# Side-chain replacements in a nanobody directed at an Allobacillus competence protein

The starting design was a nanobody (VHH) modelled against a competence protein from Allobacillus, which it met with all three CDR loops and part of its framework. Every structure and outcome described here came from computational prediction, and none was measured at the bench.

Target sequence: MTSRSIQKIQHYTINAKTLMICPDVDPHQCLIYEGEDLYLCESTSFDIVDQSCMSRGTTLDGRRQAVKSILENKHKPPIPIDTEKGLIFMPTKIMRDIECAWISYNHLHTVNAHPDDPSISNITFANGITYEALVSKKQLTKQIVMAGHVFGHFKKGSFLG

Starting design: QVQLVESGGGLVQAGGSLRLSCAASGFTFSSRSMAWYRQAPGKQRELVAAIPSARITIYADFVKGRFTISRGNAKNTVYLQMNSLSVEDTAVYYCATKDPDSSGDTSSYWGQGTQVTVSS

The predicted pose of the binder on its target:
């Protein structure tokens, strides 16, 4: 059991170390997992992700529309936050749902279904720490596949004449 | 039907201790994030402590070292051991969780609260 003192913040911008943004039991604030740090941000998940998009030049909704064209109109597309660094975040619900959590594609290592509750996943990031996410393995696997397509589209590292 | 029932509140002198309990039912307890919040009159509810996963406990900065959250999975109960209480800890304390339904919608559930009053 790891005991952590949480740091309260007013604003947060997603960065290369950001693992997960989870609405708190009061969803007007979110638990933010960043590397080995933990913050309580006094904003909704939509506002955190939207501000992170706007800090890079577009709104969250604008990025959603762009990705839908790549993924042929998928309803809950993963969102590229930073195309230069390849940072992609996967929503667990429709993005305007105040209960929507956001999970890093880049840091995600494994996903296992919870043995007693298929609506919950045990996810492990590259840091080796396992978290319980309120999303089924089936749903999260669909997000992972879509995020791979988005990643490939924006990380065109070869020339095709 | 998610149900959360807090107990263990009461009147205590400053410097004293209390142990709060939250009996949970209607969901898979061992897999669920559980939290304690508090609300003083005229203030917003604030996080006190949480167990967001089986391996992690979290405390608000103001709690540091004085309170301990723990989980008794066999009894479907979350505890908050509160030591070195001060007048500023006077509040209603709530147990809380989230529960996803079969359609994937998530709801927040709160207990009725238990009053903690710390006298100087």
């Amino acid at each position: 059991m790891t005991s952590r003192s949480i740091q309260k913040i007013q604003h947060y911008t997603i960065n290369a170390k950001t693992l997960m943004i989870c609405p708190d039991v009061d969803p007007h604030q979110c638990l933010i997992y960043e590397g080995e740090d933990l913050y309580l941000c006094e904003s909704t998940s939509f506002d955190i992700v939207d501000q992170s998009c706007m800090s890079r030049g577009t709104t969250l909704d604008g990025r959603r529309q762009a990705v839908k064209s790549i993924l042929e109109n998928k309803h809950k597309p993963p969102i590229p936050i930073d195309t230069e660094k390849g940072l992609i975040f996967m929503p667990t619900k429709i993005m305007r749902d105040i209960e929507c959590a956001w999970i890093s594609y880049n840091h995600l290592h494994t996903v296992n279904a919870h043995p007693d509750d298929p609506s919950i996943s045990n996810i492990t990031f590259a840091n080796g720490i396992t978290y319980e996410a309120l999303v089924s393995k089936k749903q999260l696997t669909k997000q992972i596949v879509m995020a791979g397509h988005v990643f490939g589209h924006f990380k065109k590292g070869s020339f095709l004449g | 039907q998610v149900q959360l029932v807090e107990s263990g509140g009461g009147l205590v002198q400053a410097g004293g201790s209390l142990r709060l309990s939250c009996a949970a039912s209607g969901f898979t307890f061992s897999s669920r994030s559980m939290a304690w919040y508090r609300q003083a009159p005229g203030k917003q509810r604030e996080l006190v402590a949480a167990i967001p996963s089986a391996r992690i406990t979290i405390y608000a900065d103001f709690v540091k070292g004085r309170f301990t959250i723990s989980r008794g999975n066999a009894k479907n109960t979350v505890y908050l051991q509160m030591n070195s209480l001060s007048v500023e800890d006077t509040a209603v304390y709530y147990c809380a969780t989230k529960d996803p339904d079969s359609s994937g919608d998530t709801s927040s559930y709160w207990g009725q609260g238990t009053q903690v009053t710390v006298s100087s």

Residues are numbered sequentially along each chain, without an antibody numbering scheme. In the starting pose, CDR2 ran alongside the target's N-terminal strand, pairing with the backbone of target T2, R4 and I6. CDR1 lay against the target loop bearing H114, D116 and D117. Binder Y37, A96, K98, S108 and W110 gathered around target V25, and CDR3 also reached target K93 and E99. Each design was built from, and compared with, the best one so far, called the incumbent.

## 1. I58V and A96S

The first design altered I58 in CDR2, which rested against target I6 and L38, and A96 in CDR3, which touched target V25. It underperformed the starting design in silico. No reliable pose emerged, but a shorter side chain at one hydrophobic contact and a hydroxyl at another could each have weakened nonpolar packing.

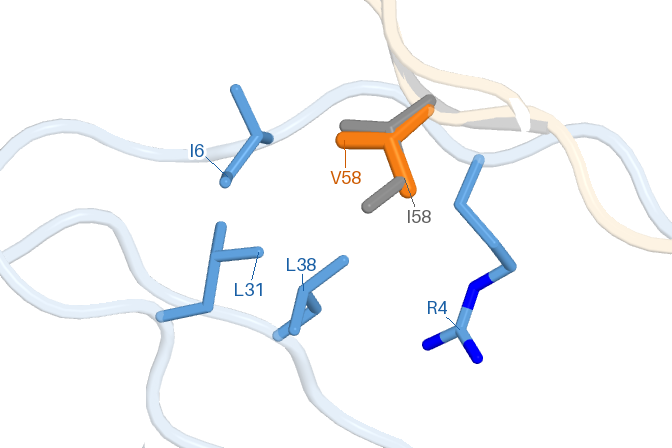
I58V laid onto the earlier pose near target I6, L31 and L38, with the old side chain in gray, the new one in orange and target residues in blue. Only one of the repeated predictions is pictured each time, with dashes for its possible hydrogen bonds; a bond that most other predictions lack is treated as absent in the text.

## 2. S31H and K98Y

In CDR1, S31 lay against target H114. In CDR3, K98 hydrogen-bonded to the backbone of target P23 and D24, touched target D24, V25 and L134, and formed a salt bridge with target E99. Predicted affinity fell when they became histidine and tyrosine, and the binder could not be placed with confidence. Tyrosine cannot reproduce lysine's charge pairing, a plausible cost, although S31H may also have contributed.

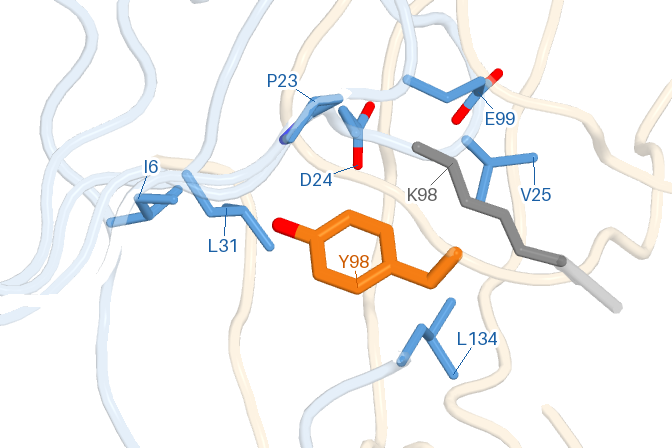
K98Y laid onto the earlier pose, among target P23, D24, V25 and E99.

## 3. S30N and S31F

Two adjacent CDR1 serines were replaced: S30, which grazed target D116, and S31, which contacted target H114. The design underperformed the incumbent in silico and gave no dependable pose. Larger side chains may fit poorly against this target loop, but the two effects could not be separated.

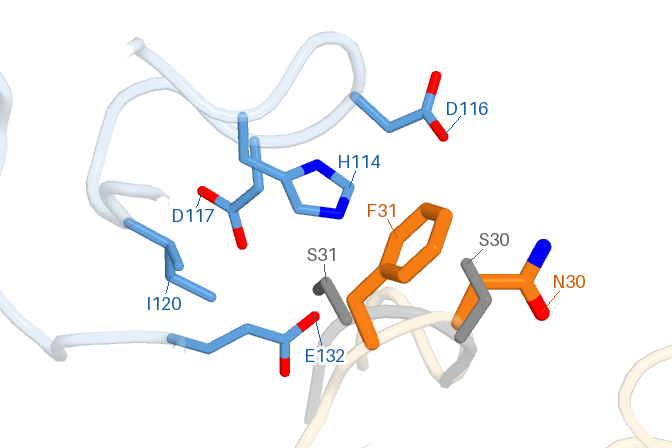
S30N and S31F laid onto the earlier pose, beside target H114, D116 and D117.

## 4. P100F

Phenylalanine replaced the CDR3 proline that nestled against target S119, I120 and L134. Predicted affinity fell. The resulting pose was uncertain; the aromatic ring may have been too large for the site, or the loop may have needed proline's restraint on its backbone.

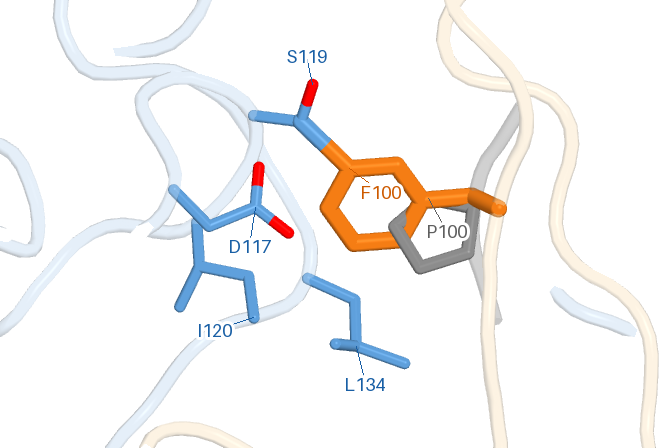
P100F with target D117, S119, I120 and L134.

## 5. G104D

G104 in CDR3 made a hydrogen bond to target K93 through its backbone. With aspartate there, the design underperformed in silico, and its placement was unresolved. Although a carboxylate could in principle pair with that lysine, the target also presents D97 and E99 nearby. Charge repulsion or the loss of glycine's flexibility might account for the result.

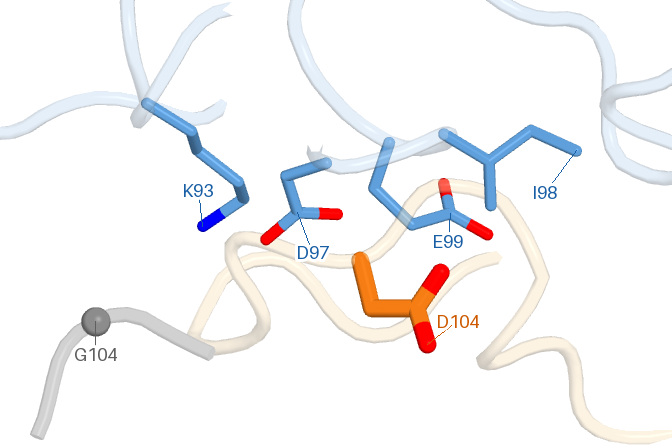
G104D laid onto the earlier pose, near target K93, D97 and E99.

## 6. D99L and D105N

This design replaced two CDR3 aspartates: D99, which had no persistent partner on the target, and D105, which sat near target D97. Predicted affinity rose, and the design became the incumbent, carrying both replacements forward. Neither L99 nor N105 made a lasting target contact. Relief of repulsion from target D97 was a likely explanation, since asparagine keeps roughly the shape of aspartate without its charge, though D99L could also have helped.

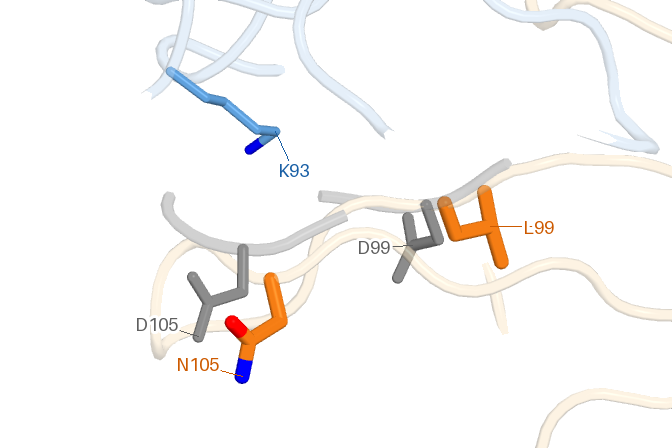
D99L and D105N, shown with target K93.

## 7. I56N

In CDR2, I56 leaned on the ring of target Y131. Exchanging it for asparagine gave a design that underperformed the new incumbent in silico. There was no trustworthy pose to inspect, but in this particular loop the amide may have surrendered hydrophobic contact without finding a compensating partner.

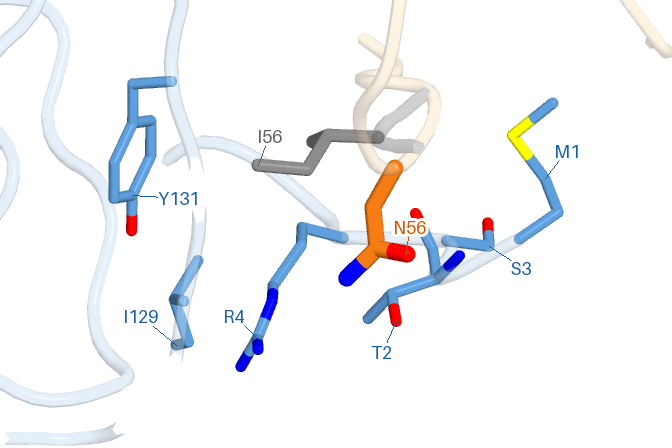
I56N laid onto the earlier pose, near target T2, R4, I129 and Y131.

## 8. R55G and I56N

Here asparagine replaced I56, the neighbour of target Y131, while glycine replaced R55, whose backbone paired with that of target T2. The design outperformed the incumbent in silico, and both replacements were kept.

G55 only brushed target T130, while N56 settled against target T2 and R4. Binder S33 and S53 gained hydrogen bonds to target E132, and binder T57 lost contact with target M1. Since I56N alone had been unfavourable, glycine perhaps let CDR2 adopt a shape that accommodated asparagine. R55G was not examined by itself.

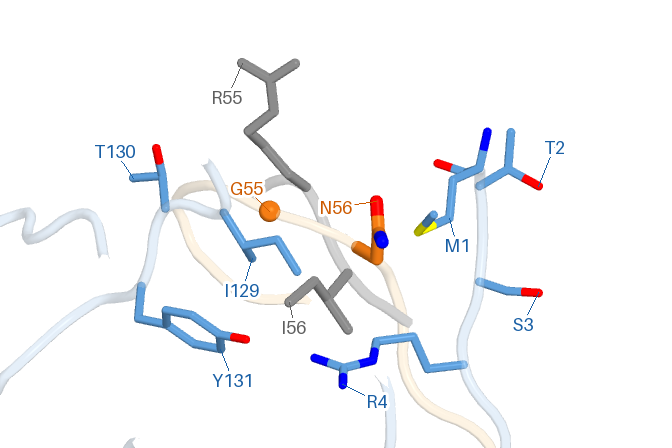
R55G and I56N with target T2, R4, T130 and Y131.

## 9. T106R

T106 in CDR3 hydrogen-bonded to target K93 and lay against target E99. Predicted affinity fell sharply with arginine in its place. R106 held no stable contact with the target, even with that glutamate available. The long cationic side chain probably overshot a site suited to threonine, and target K93 may have repelled it.

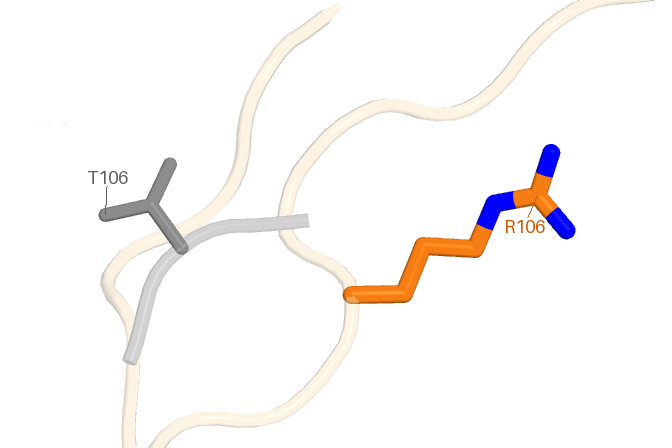
T106R with the old binder laid onto the new pose and no target residue near enough to draw.

## 10. P52E

Glutamate was introduced at P52, a CDR2 residue without a consistent target contact. This design outperformed the incumbent in silico by a wide margin and succeeded it.

E52 formed a hydrogen bond with target Y33. Binder N56 exchanged its packing against target T2 and R4 for hydrogen bonds to the backbone of target T2 and T130. Binder R32 gained contact with target L134, while binder Y59 lost contact with target S3. The benefit probably combined the new bond to tyrosine with a resettling of CDR2 once proline was gone.

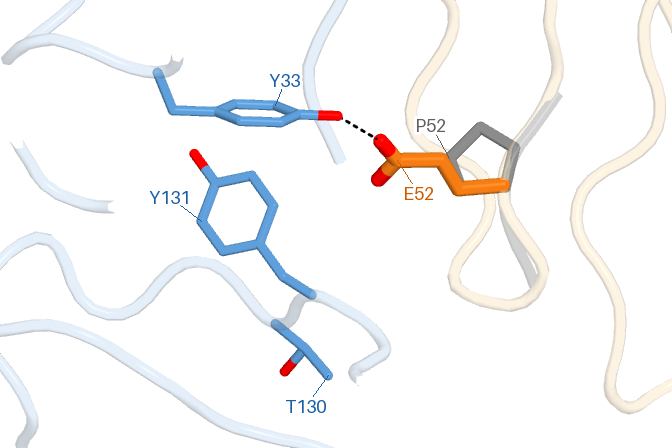
P52E with target Y33, T130 and Y131.

## 11. N56I and T106S

Isoleucine returned at position 56, where asparagine now bonded to target T2 and T130, and serine replaced T106, the partner of target K93 and E99. A large fall in predicted affinity followed. I56 merely rested against target T2, S106 hydrogen-bonded to target E99 instead of K93, and binder E52 lost its bond to target Y33. Disruption of the polar contacts of CDR2 was a plausible cause, but this design alone could not apportion the loss.

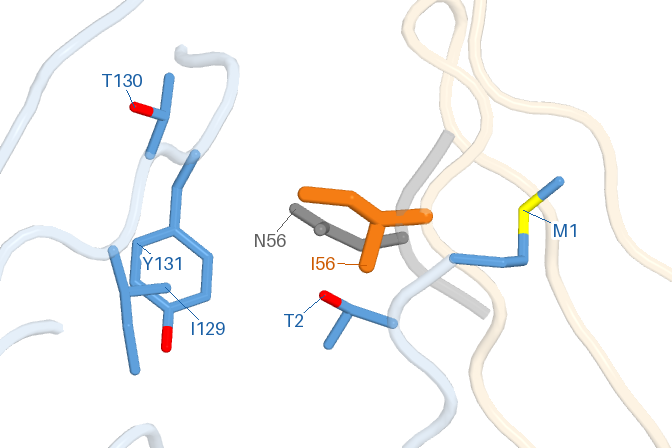
N56I with target T2, I129, T130 and Y131.

## 12. T106H

Histidine took the place of the CDR3 threonine that engaged target K93 and E99. The design underperformed in silico. H106 left both partners and touched target L134. CDR1 contacts also shifted: binder T28 and S30 lost target D116, and binder S31 lost target H114, while binder R32 gained target D117 and S119. As with arginine, a bulkier residue seemed unable to fill threonine's role.

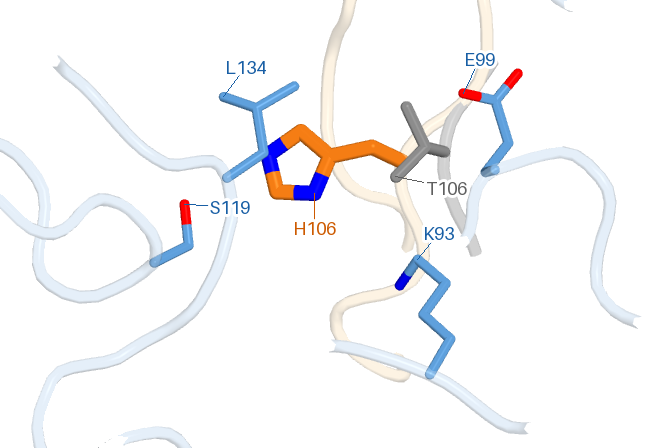
T106H with target K93, E99, S119 and L134.

## 13. S108A

S108 in CDR3 touched target V25 and hydrogen-bonded to its backbone. Removing the hydroxyl left predicted affinity essentially unchanged, and the incumbent was retained. A108 made only glancing contact with that valine. The serine's bond apparently contributed little on balance, perhaps because water could satisfy the same groups.

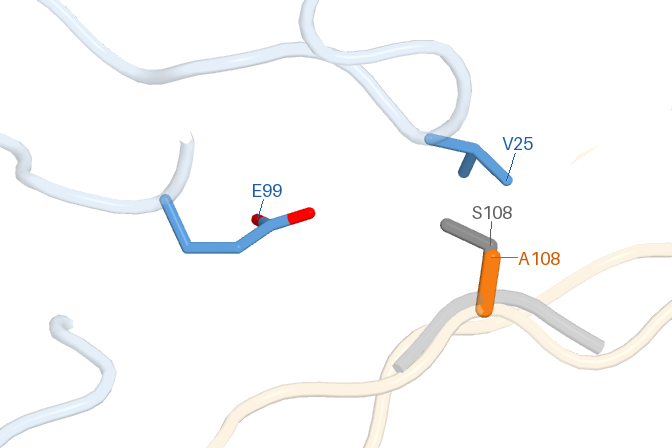
S108A with target V25 and E99.

## 14. S31N and S53E

This design changed S31 in CDR1, next to target H114, and S53 in CDR2, which bonded to target E132 through both backbone and side chain. It underperformed heavily in silico. N31 scarcely reached the target, and binder T28 and S30 lost target D116. E53 hydrogen-bonded to target H114 but sat close to the carboxylates of target D116 and E132. Trading hydrogen bonds for repulsion was probably costly, although S31N may have shared responsibility.

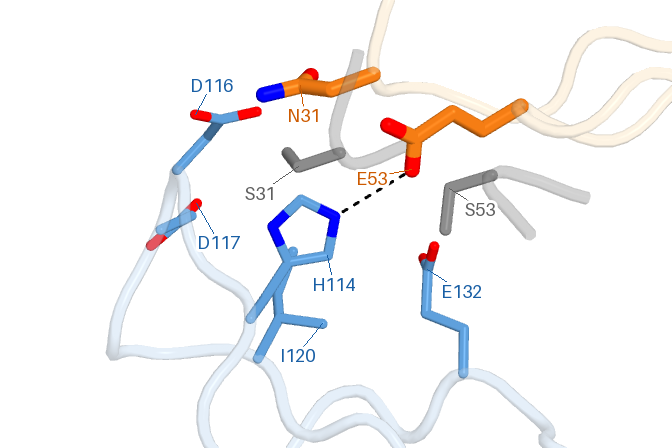
S31N and S53E with target H114, D116 and E132.

## 15. N56I

The only replacement here was isoleucine for N56, whose amide linked the backbones of target T2 and T130. Predicted affinity fell steeply. I56 packed against target T2 without recovering its original contact with target Y131. Binder T28, R32 and S33 also lost contacts, although binder D61 gained a backbone bond to target I6. N56I was thus sufficient for a large loss without T106S, suggesting that a loop containing E52 and G55 relied on asparagine's hydrogen bonds.

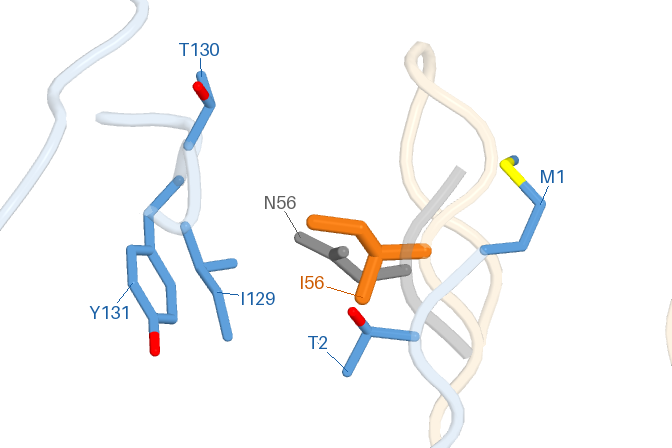
N56I beside target M1, T2, T130 and Y131.

## 16. R32Q and E52D

R32 in CDR1 formed a salt bridge with target E132 and lay against target I120 and L134, while E52 in CDR2 bonded to target Y33. With glutamine and aspartate at these positions, the design greatly underperformed in silico. Q32 kept only marginal contacts, D52 lay against the like-charged target E132, and binder S33 lost its bonds to that glutamate. Aspartate may have been too short to reach the tyrosine, but its effect could not be separated from the loss of arginine.

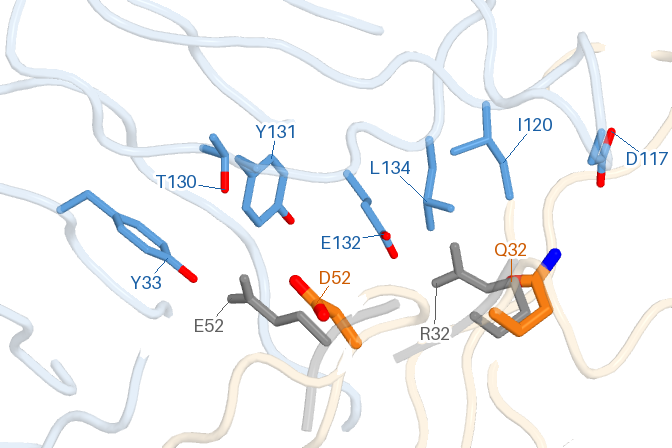
R32Q and E52D with target Y33, I120, E132 and L134.

## 17. S31R

Arginine replaced the CDR1 serine that abutted target H114. Predicted affinity fell markedly. R31 kept that contact and added a salt bridge to target D116, yet binder S30 lost its bond to the same aspartate, binder R32 lost target L134, and binder S33 lost its backbone bond to target E132. The large side chain seemingly displaced its neighbours, consistent with the poorer predictions for every design that enlarged position 31.

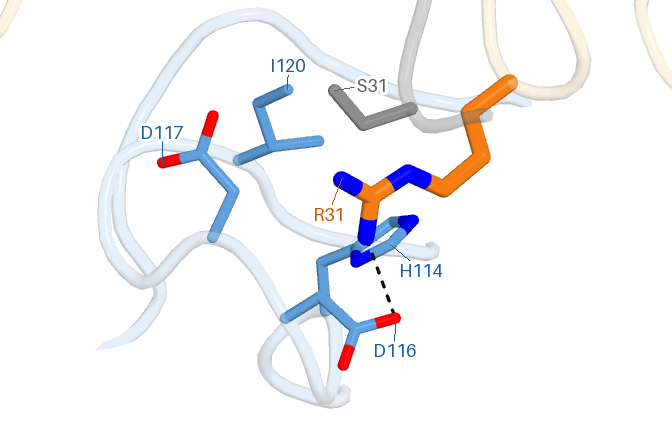
S31R with target H114, D116, D117 and I120.

## The preferred design and the target's requirements

Design 10 was the best overall and far outperformed the starting design in silico. It carried P52E, R55G, I56N, D99L and D105N, and its interface was predicted with confidence.

Final design: QVQLVESGGGLVQAGGSLRLSCAASGFTFSSRSMAWYRQAPGKQRELVAAIESAGNTIYADFVKGRFTISRGNAKNTVYLQMNSLSVEDTAVYYCATKLPDSSGNTSSYWGQGTQVTVSS

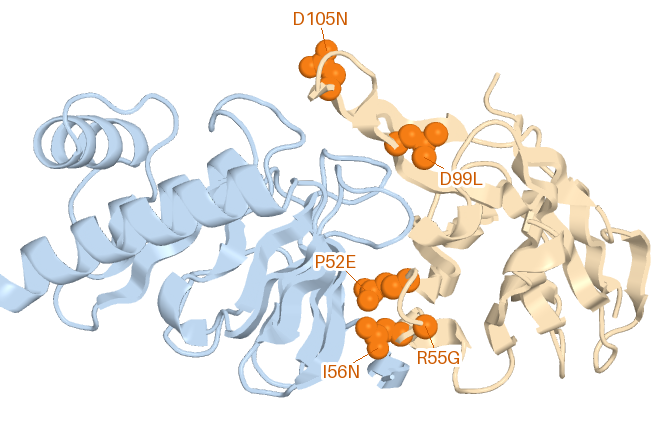
The final complex, with the target in pale blue, the binder in pale orange and side chains that differ from the start as orange spheres.

The predictions favored a CDR2 that paired with the target's N-terminal strand through the backbone of T57 and Y59, with hydrophobic I58 against target I6 and L38. Glutamate at binder position 52 reached target Y33. Asparagine at 56 bridged target T2 and T130, but was favored only in designs that also had glycine at 55.

Around target E132, the preferred binder offered a positive R32 and the small hydroxyl side chains of S33 and S53, while keeping position 31 small. In CDR3 it retained K98 for target E99 and the backbone of target P23 and D24, proline at 100, glycine at 104, and a compact threonine at 106 for target K93. Uncharged residues at binder positions 99 and 105 were favored as a pair. Binder Y37, A96 and W110 covered target V25, whereas the hydroxyl of binder S108 was dispensable.

The predictions argued against bulky side chains at binder positions 31, 100 and 106 and, less conclusively, against carboxylates placed close to target D97, D116 or E132. Even a new salt bridge was disfavored when it came at the expense of neighbouring contacts.